Q: What is the target?

A: A flavodoxin-like domain-containing protein from a Candidatus Woesearchaeota archaeon, possibly just one domain of it. The binder is an 85-residue minibinder.

Q: Here are the starting sequences.

Target: MKPLVVYYSRTGTTREAALGIAENLNAEIEEIKDKKSRKGIRGWLSAGKDAATKNPADITEIKKNPKEYDLVVIGTPVWAGTMAPAIRTYLNQHKIKKAAFFCTSGSGKEAVTFSDMLEIALGSKLVAQLSLSAKDVKSKKIGEKLNRFIAQIRSCR

Binder: QKLTFEQVADILAGNPEDIVSDEDMDREELRKVLEELGKEVKGDSTVEVYFDRDDDGNKTIRVIFTVREDGETKTVDIIMKSRKQ

Backbone model:
Amino acid sequence: MKPLVVYYSRTGTTREAALGIAENLNAEIEEIKDKKSRKGIRGWLSAGKDAATKNPADITEIKKNPKEYDLVVIGTPVWAGTMAPAIRTYLNQHKIKKAAFFCTSGSGKEAVTFSDMLEIALGSKLVAQLSLSAKDVKSKKIGEKLNRFIAQIRSCR
Amino acid sequence: QKLTFEQVADILAGNPEDIVSDEDMDREELRKVLEELGKEVKGDSTVEVYFDRDDDGNKTIRVIFTVREDGETKTVDIIMKSRKQ
């Protein structure tokens, strides 16, 4: 199995989760970059408004073609109850045969986020879902959740 | 296009750790940005922002965003926490 981890991260929380997942899967990894600056308080607001209105972002050209991988793991922070705009763009632009999703969330919206992602990635085989808080990422509790996520991925053929 | 109250509530309830981990947080800029958001929502809005610390010394930000439209009042009241450094 040749896995790829694709993620968007504004402040590093989702990146830390993505790195841990990639290590455990022995996966290649790619960060999706939003062409808009999402830095600072104004970046936060623009990110929230684009997410809330389901406005996709303009992203830089990807370097790793998802068609070359047997599994694509897609990671996003939860913004305004859904995926980051850059991830919305990625899923709109690329067909994925077998997928797993993870998100980093403050509370409560992971199920809606994953449902929104699957609606765009209609036709993908979704084999696993993982929701992490920032506390999960910075503590050793990520190990247990990560192990269950990896087991779900490995049990699906 | 004007935002709905629900969209504003979702924006504010987003990922608070992301905003609170921003080392460059300017309190006056945050108030200004939230007031600008209030002008983008249908109805009359007010924004209250409170900066405090919890018992563990972490910075907290409480935002109370109220919208009045045709006699109805809707409020989102959230607390964001930052790590103490």

Where is the site?

A: It centres on the target's helical stretch from I41 to T53, which mixes hydrophobic residues such as W44 and L45 with the positively charged R42 and K49. Nearby target loops supply R10, W79, A80 and K109. All structures and binding changes here are computed predictions, not observations. Each variant is compared with the baseline, the best design so far.

Q: Does editing the binder with Q7M, D22H and R83Y sacrifice predicted binding strength?

A: No, predicted strength is about the same. In the first helix, M7 rests against the target's A52 as Q7 does. Loop position 22 has no lasting target contact either way. Y83, also in a loop, removes a positive charge near the target's K138 but gives up that contact too. The starting design remains the baseline.

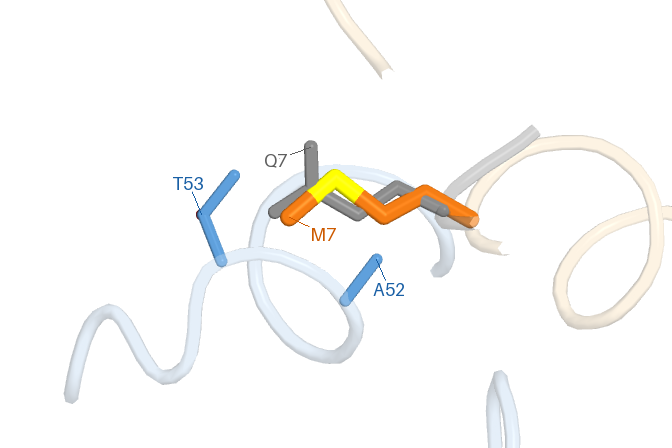
Q7M beside the target's A52 and T53, with the old side chain gray, the new one orange and target residues blue. Only one of the repeated predictions is pictured each time, with dashes for its possible hydrogen bonds; a bond that most other predictions lack is treated as absent in the text.

Q: Do L3V, I11R and L37E together favour binding or disfavour it in the model?

A: They strongly disfavour it, and the model cannot place the binder reliably. In the baseline, the binder's L3 lies against the target's K49, I11 covers G48, K49 and A52, and L37 in the third helix meets L45. Putting charges at hydrophobic contacts is a plausible cause, though no single edit can be blamed. The baseline stays.

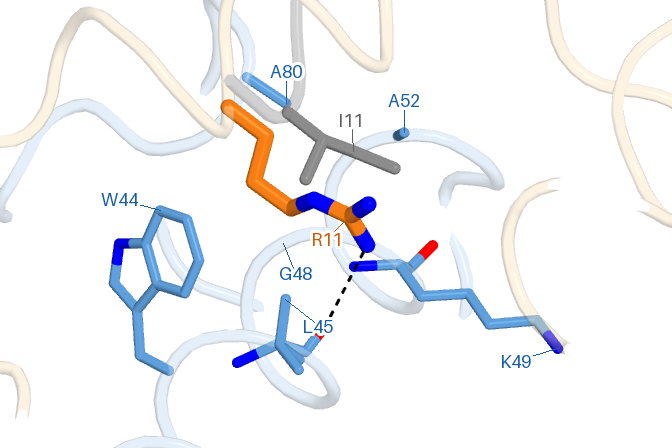
I11R with the target's W44, L45, G48, K49, A52 and A80.

Q: Is the variant with G14F and D18E a predicted gain or loss for binding?

A: Seemingly a gain. G14, in the binder's first helix, only grazes the target's V78. F14 nestles among the target's W44, A47, G48, W79 and A80 and makes a backbone hydrogen bond to W44, so its ring probably fills space that glycine leaves empty. In the second helix, the longer E18 forms a salt bridge with the target's R10, replacing a backbone hydrogen bond. The pose also shifts. Either edit may contribute, and both enter the baseline.

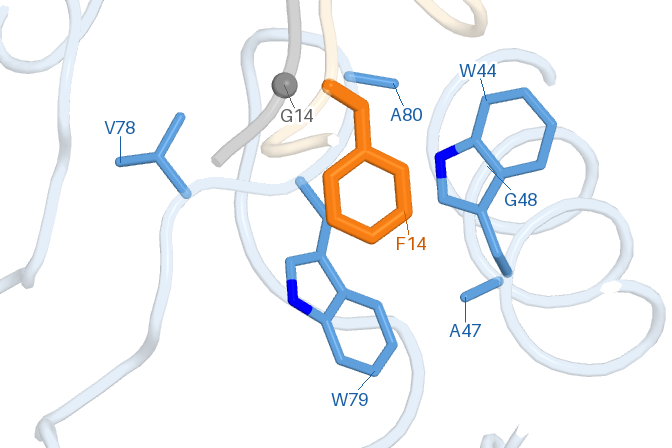
G14F among the target's W44, A47, G48, V78, W79 and A80.

Q: Rank the variant with I19E and L34W against the baseline: which is predicted to bind more strongly?

A: The baseline, by a wide margin, so it stays. The binder's I19, in the second helix, lies against the target's W44, whereas E19 touches T11 instead. W34, in the third helix, reaches the target's I41 and L45 as well as W44, but the pose shifts, separating the binder's F14 from A47 and its V33 from I41. The new charge, the extra bulk or both may disturb the fit.

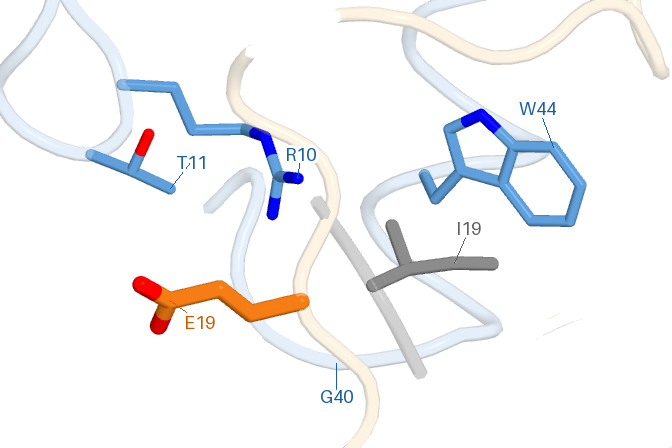
I19E near the target's R10, T11, G40 and W44.

Q: Characterise the predicted binding outcome of E18A with L34I.

A: Impaired binding. The binder's A18 only brushes the target's R10 and cannot form a salt bridge, while I34 keeps leucine's contact with the target's W44. The lost charge pair is the likelier cause, although the branching of isoleucine could also matter. Neither edit is kept.

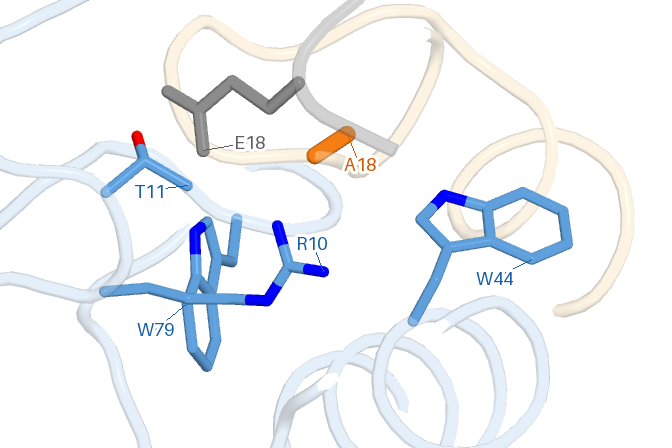
E18A with the target's R10, T11, W44 and W79.

Q: Relative to the baseline, would N15M, K81T and K84A be expected to raise or lower binding?

A: Raise it, most likely. In the baseline, the binder's loop residue N15 has no stable target contact, whereas M15 lays a flexible hydrophobic chain against the target's W44. Strand position 81 makes no steady contact either way, and A84, in a loop, just skims the target's K138. The binder's I11 gains packing and a backbone hydrogen bond with W44, and its P16 meets R10, while F14 loses its hydrogen bond to W44 and M80 its contact there.

Better coverage of W44 may explain the gain, but so might removing lysines when the site is itself positively charged. All three edits join the baseline.

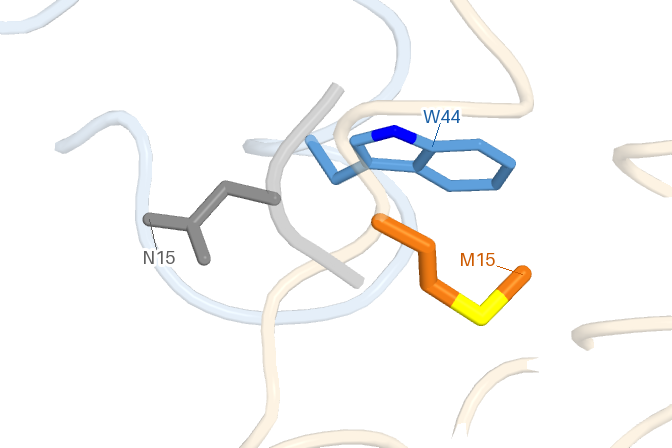
N15M beside the target's W44, with the old binder laid onto the new pose.

Q: Do V49T and V67A sacrifice predicted binding strength?

A: No, it is roughly preserved. Both positions lie in binder strands, with no persistent target contact before or after. The binder's L12 slips off the target's W44 and its M25 off I41, apparently at little cost. The baseline is unchanged.

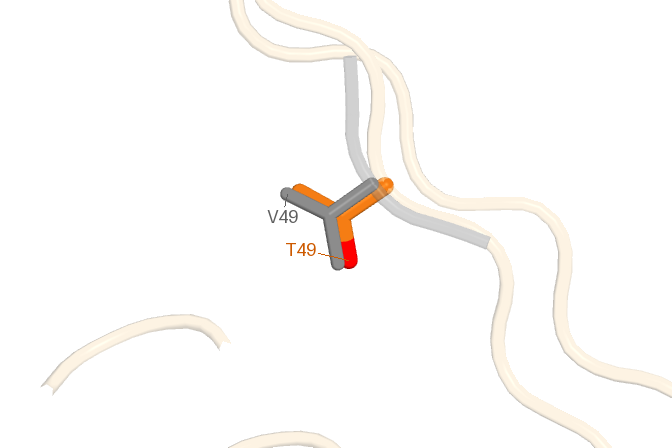
V49T, with no target residue close enough to be drawn.

Q: In the model, does Q7E with L30K favour binding or disfavour it?

A: It disfavours it heavily. The binder's Q7 hydrogen-bonds to the backbone of the target's A52, while E7 keeps the packing but loses that bond. In the third helix, K30 still touches the target's I41, but brings a charge where leucine offers a hydrophobic match. The binder's L12 also leaves W44. Since methionine at position 7 is tolerated in the starting design, the new charges may matter more than the missing bond. The baseline stays.

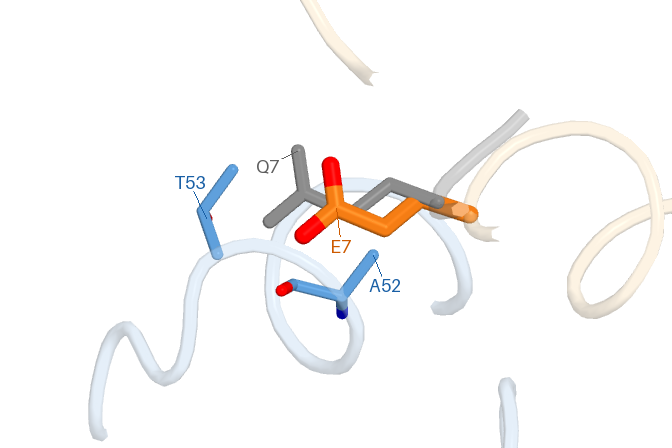
Q7E next to the target's A52 and T53.

Q: Is E17D with I19A a gain or a loss for predicted binding?

A: Seemingly a loss. In the second helix, D17 gains a hydrogen bond to the backbone of the target's G106, where E17 has no regular partner, and E18 gains one to W79. But I19 spans the target's G40, I41 and W44, and the small A19 reaches only W44. The binder's P16 also loses R10 and W44. The new polar contacts apparently fail to make up for the lost packing, and both edits are dropped.

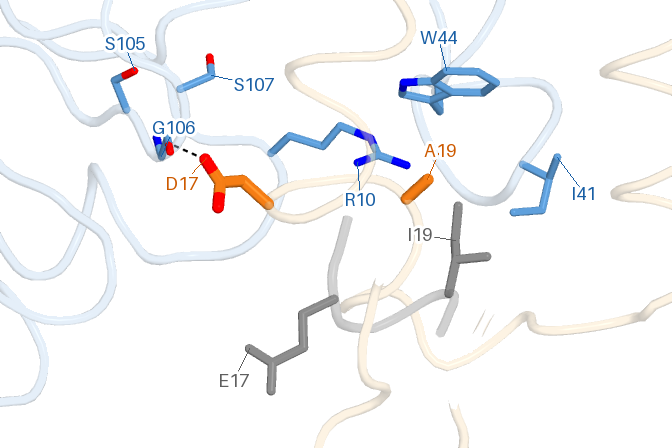
I19A and E17D with the target's R10, I41, W44, S105, G106 and S107, the old binder laid onto the new pose.

Q: Rank the variant with F14M, E18L and V33I against the baseline for predicted binding.

A: The baseline appears far stronger and is retained. The pose shifts, and neither M14 nor L18 holds a target contact, so both the ring's fit between the target's W44 and W79 and the salt bridge to R10 are gone. In the third helix, I33 keeps the target's I41 and W44 but loses R42 and L45. All the new side chains are hydrophobic, which suggests that hydrophobicity cannot stand in for shape and charge pairing.

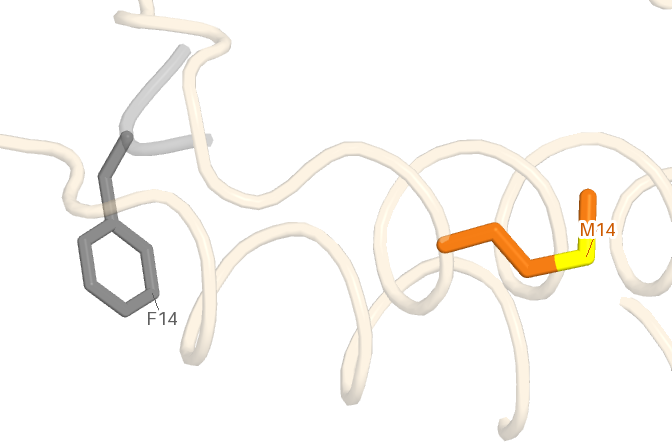
F14M, with the old binder laid onto the new pose and no target residue close enough to be drawn.

Q: Characterise the modelled effect on binding of D10A, M15F and P16S.

A: Weaker binding. In the first helix, A10 still touches the target's A80 but lacks the salt bridge that D10 makes with K109. F15 meets the target's W44 as methionine does, while S16 gives up the loop proline's contacts with R10 and W44. Losing the charge pair or loosening the loop could each be responsible. The baseline stays.

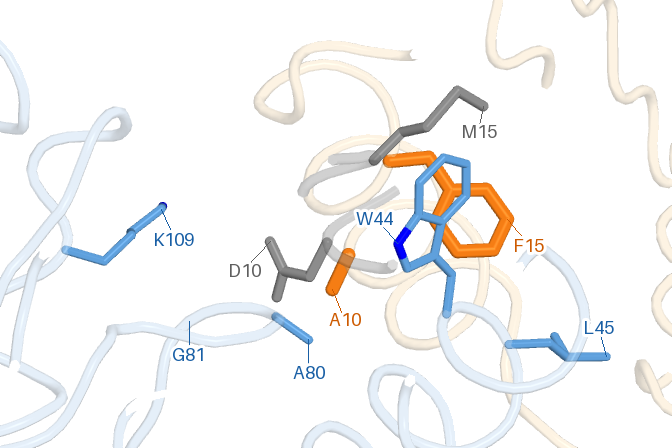
D10A and M15F with the target's W44, L45, A80, G81 and K109.

Q: Would I11F with P16V be expected to raise or lower binding relative to the baseline?

A: Lower it sharply, most likely. The binder's I11 fits along the target's W44, G48, K49 and A52, whereas F11 touches only L45 and G48 and loses the backbone hydrogen bond to W44. V16 has none of proline's contacts, and the binder's I19 comes away from G40 and I41. The ring may be too bulky here, or the loop may need proline's rigidity. Neither edit is carried forward.

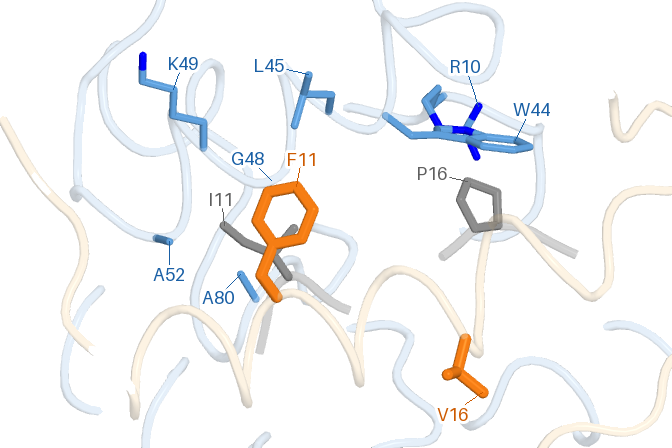
I11F and P16V with the target's R10, W44, L45, G48, K49, A52 and A80.

Q: Does F14V with E18Y sacrifice binding strength in the prediction?

A: Yes, a great deal. The binder's V14 still touches the target's W44, W79 and A80 but no longer reaches A47 and G48. Y18 leans on the target's R10 and W44 without a salt bridge, and the binder's P16 loses both those partners. An underfilled space and a missing negative charge are plausible causes. The baseline stays.

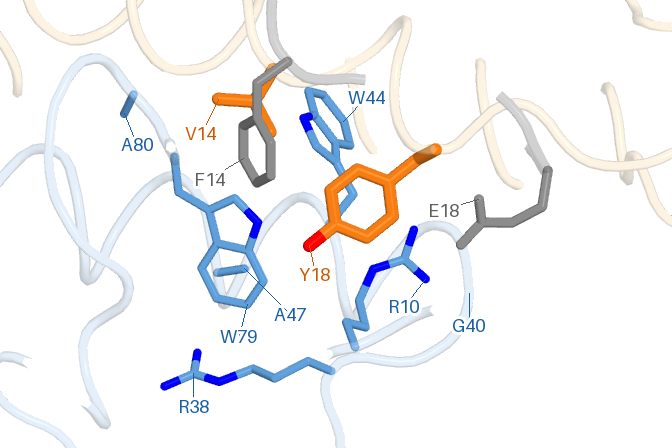
F14V and E18Y with the target's R10, R38, G40, W44, A47, W79 and A80.

Q: Are L3F, M15P and E18G predicted to favour binding or disfavour it?

A: To disfavour it greatly. In a binder loop, F3 lies against the target's K49 and T53, where L3 only grazes T53. P15 still meets the target's W44, but G18 scarcely reaches R10 and T11, and the binder's I11 loses its hold on W44. Besides removing the salt bridge, these edits may reshape the backbone, since proline restricts it and glycine tends to destabilise helices. None is kept.

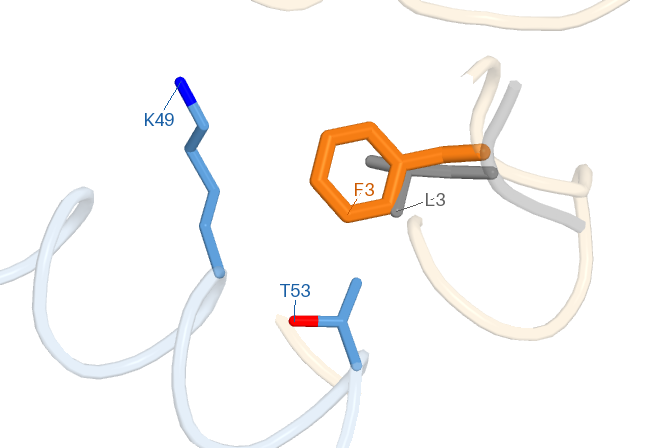
L3F beside the target's K49 and T53.

Q: Does the model make I19V with V33D a gain or a loss for binding?

A: Seemingly a large loss. The shorter V19 keeps none of isoleucine's target contacts. The binder's V33 sits among the target's I41, R42, W44 and L45, and D33 trades all that packing for a salt bridge with R42. A charge pair is probably poor compensation in such hydrophobic surroundings, though the edit at position 19 may share the blame. The baseline stays.

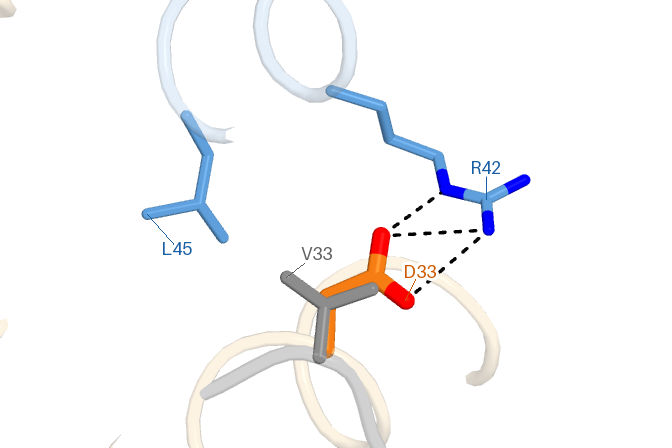
V33D near the target's R42 and L45, with the old binder laid onto the new pose.

Q: Rank P16Y with E40Y against the baseline: which is expected to bind more strongly?

A: The baseline, by far. The binder's Y16 loses proline's contacts with the target's R10 and W44. In the third helix, Y40 still lies against the target's K49 but cannot make the salt bridge that E40 does. The binder's I19 again leaves G40 and I41, hinting that the proline helps position it. Both edits are dropped.

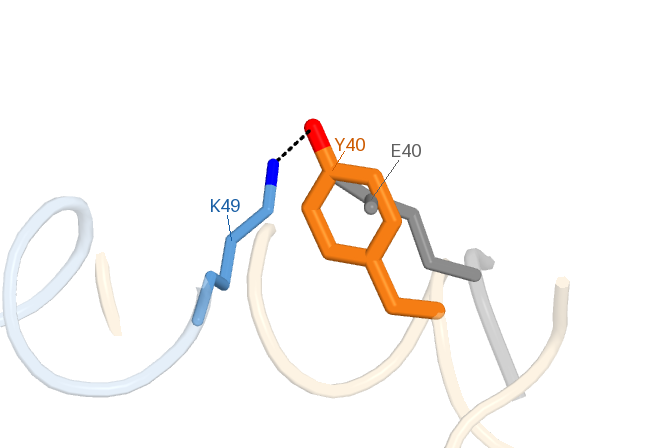
E40Y beside the target's K49.

Q: Which design is best overall?

A: The baseline carrying G14F, N15M, D18E, K81T and K84A. It is predicted to bind better than the starting design, with a confidently modelled interface.

Final binder: QKLTFEQVADILAFMPEEIVSDEDMDREELRKVLEELGKEVKGDSTVEVYFDRDDDGNKTIRVIFTVREDGETKTVDIIMTSRAQ

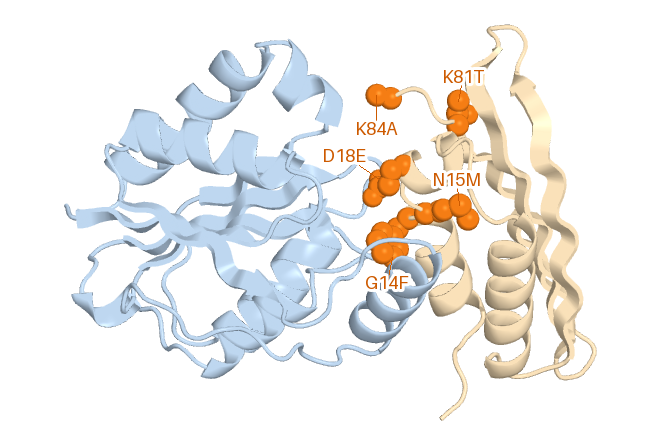
The whole final complex, with the target pale blue, the binder pale orange and side chains that differ from the start as orange spheres.

Q: What does this target want from a binder?

A: The predictions favour well-fitted hydrophobic side chains around the target's W44 and its helix. On the binder, that means an aromatic ring at 14, isoleucines at 11 and 19, methionine at 15, proline at 16, and aliphatic residues at 30, 33, 34 and 37. Around that patch they favour acidic residues: the binder's E18 pairs with the target's R10, D10 with K109, E40 with K49, and E29 and E36 with R42, though these last two are never varied.

Because edits come in groups, each preference is an inference. The predictions argue against putting charges in the hydrophobic patch, shrinking positions 14 or 19, adding bulky rings at 11 or 34, replacing P16, and giving up the salt bridges, especially the one to the target's R10.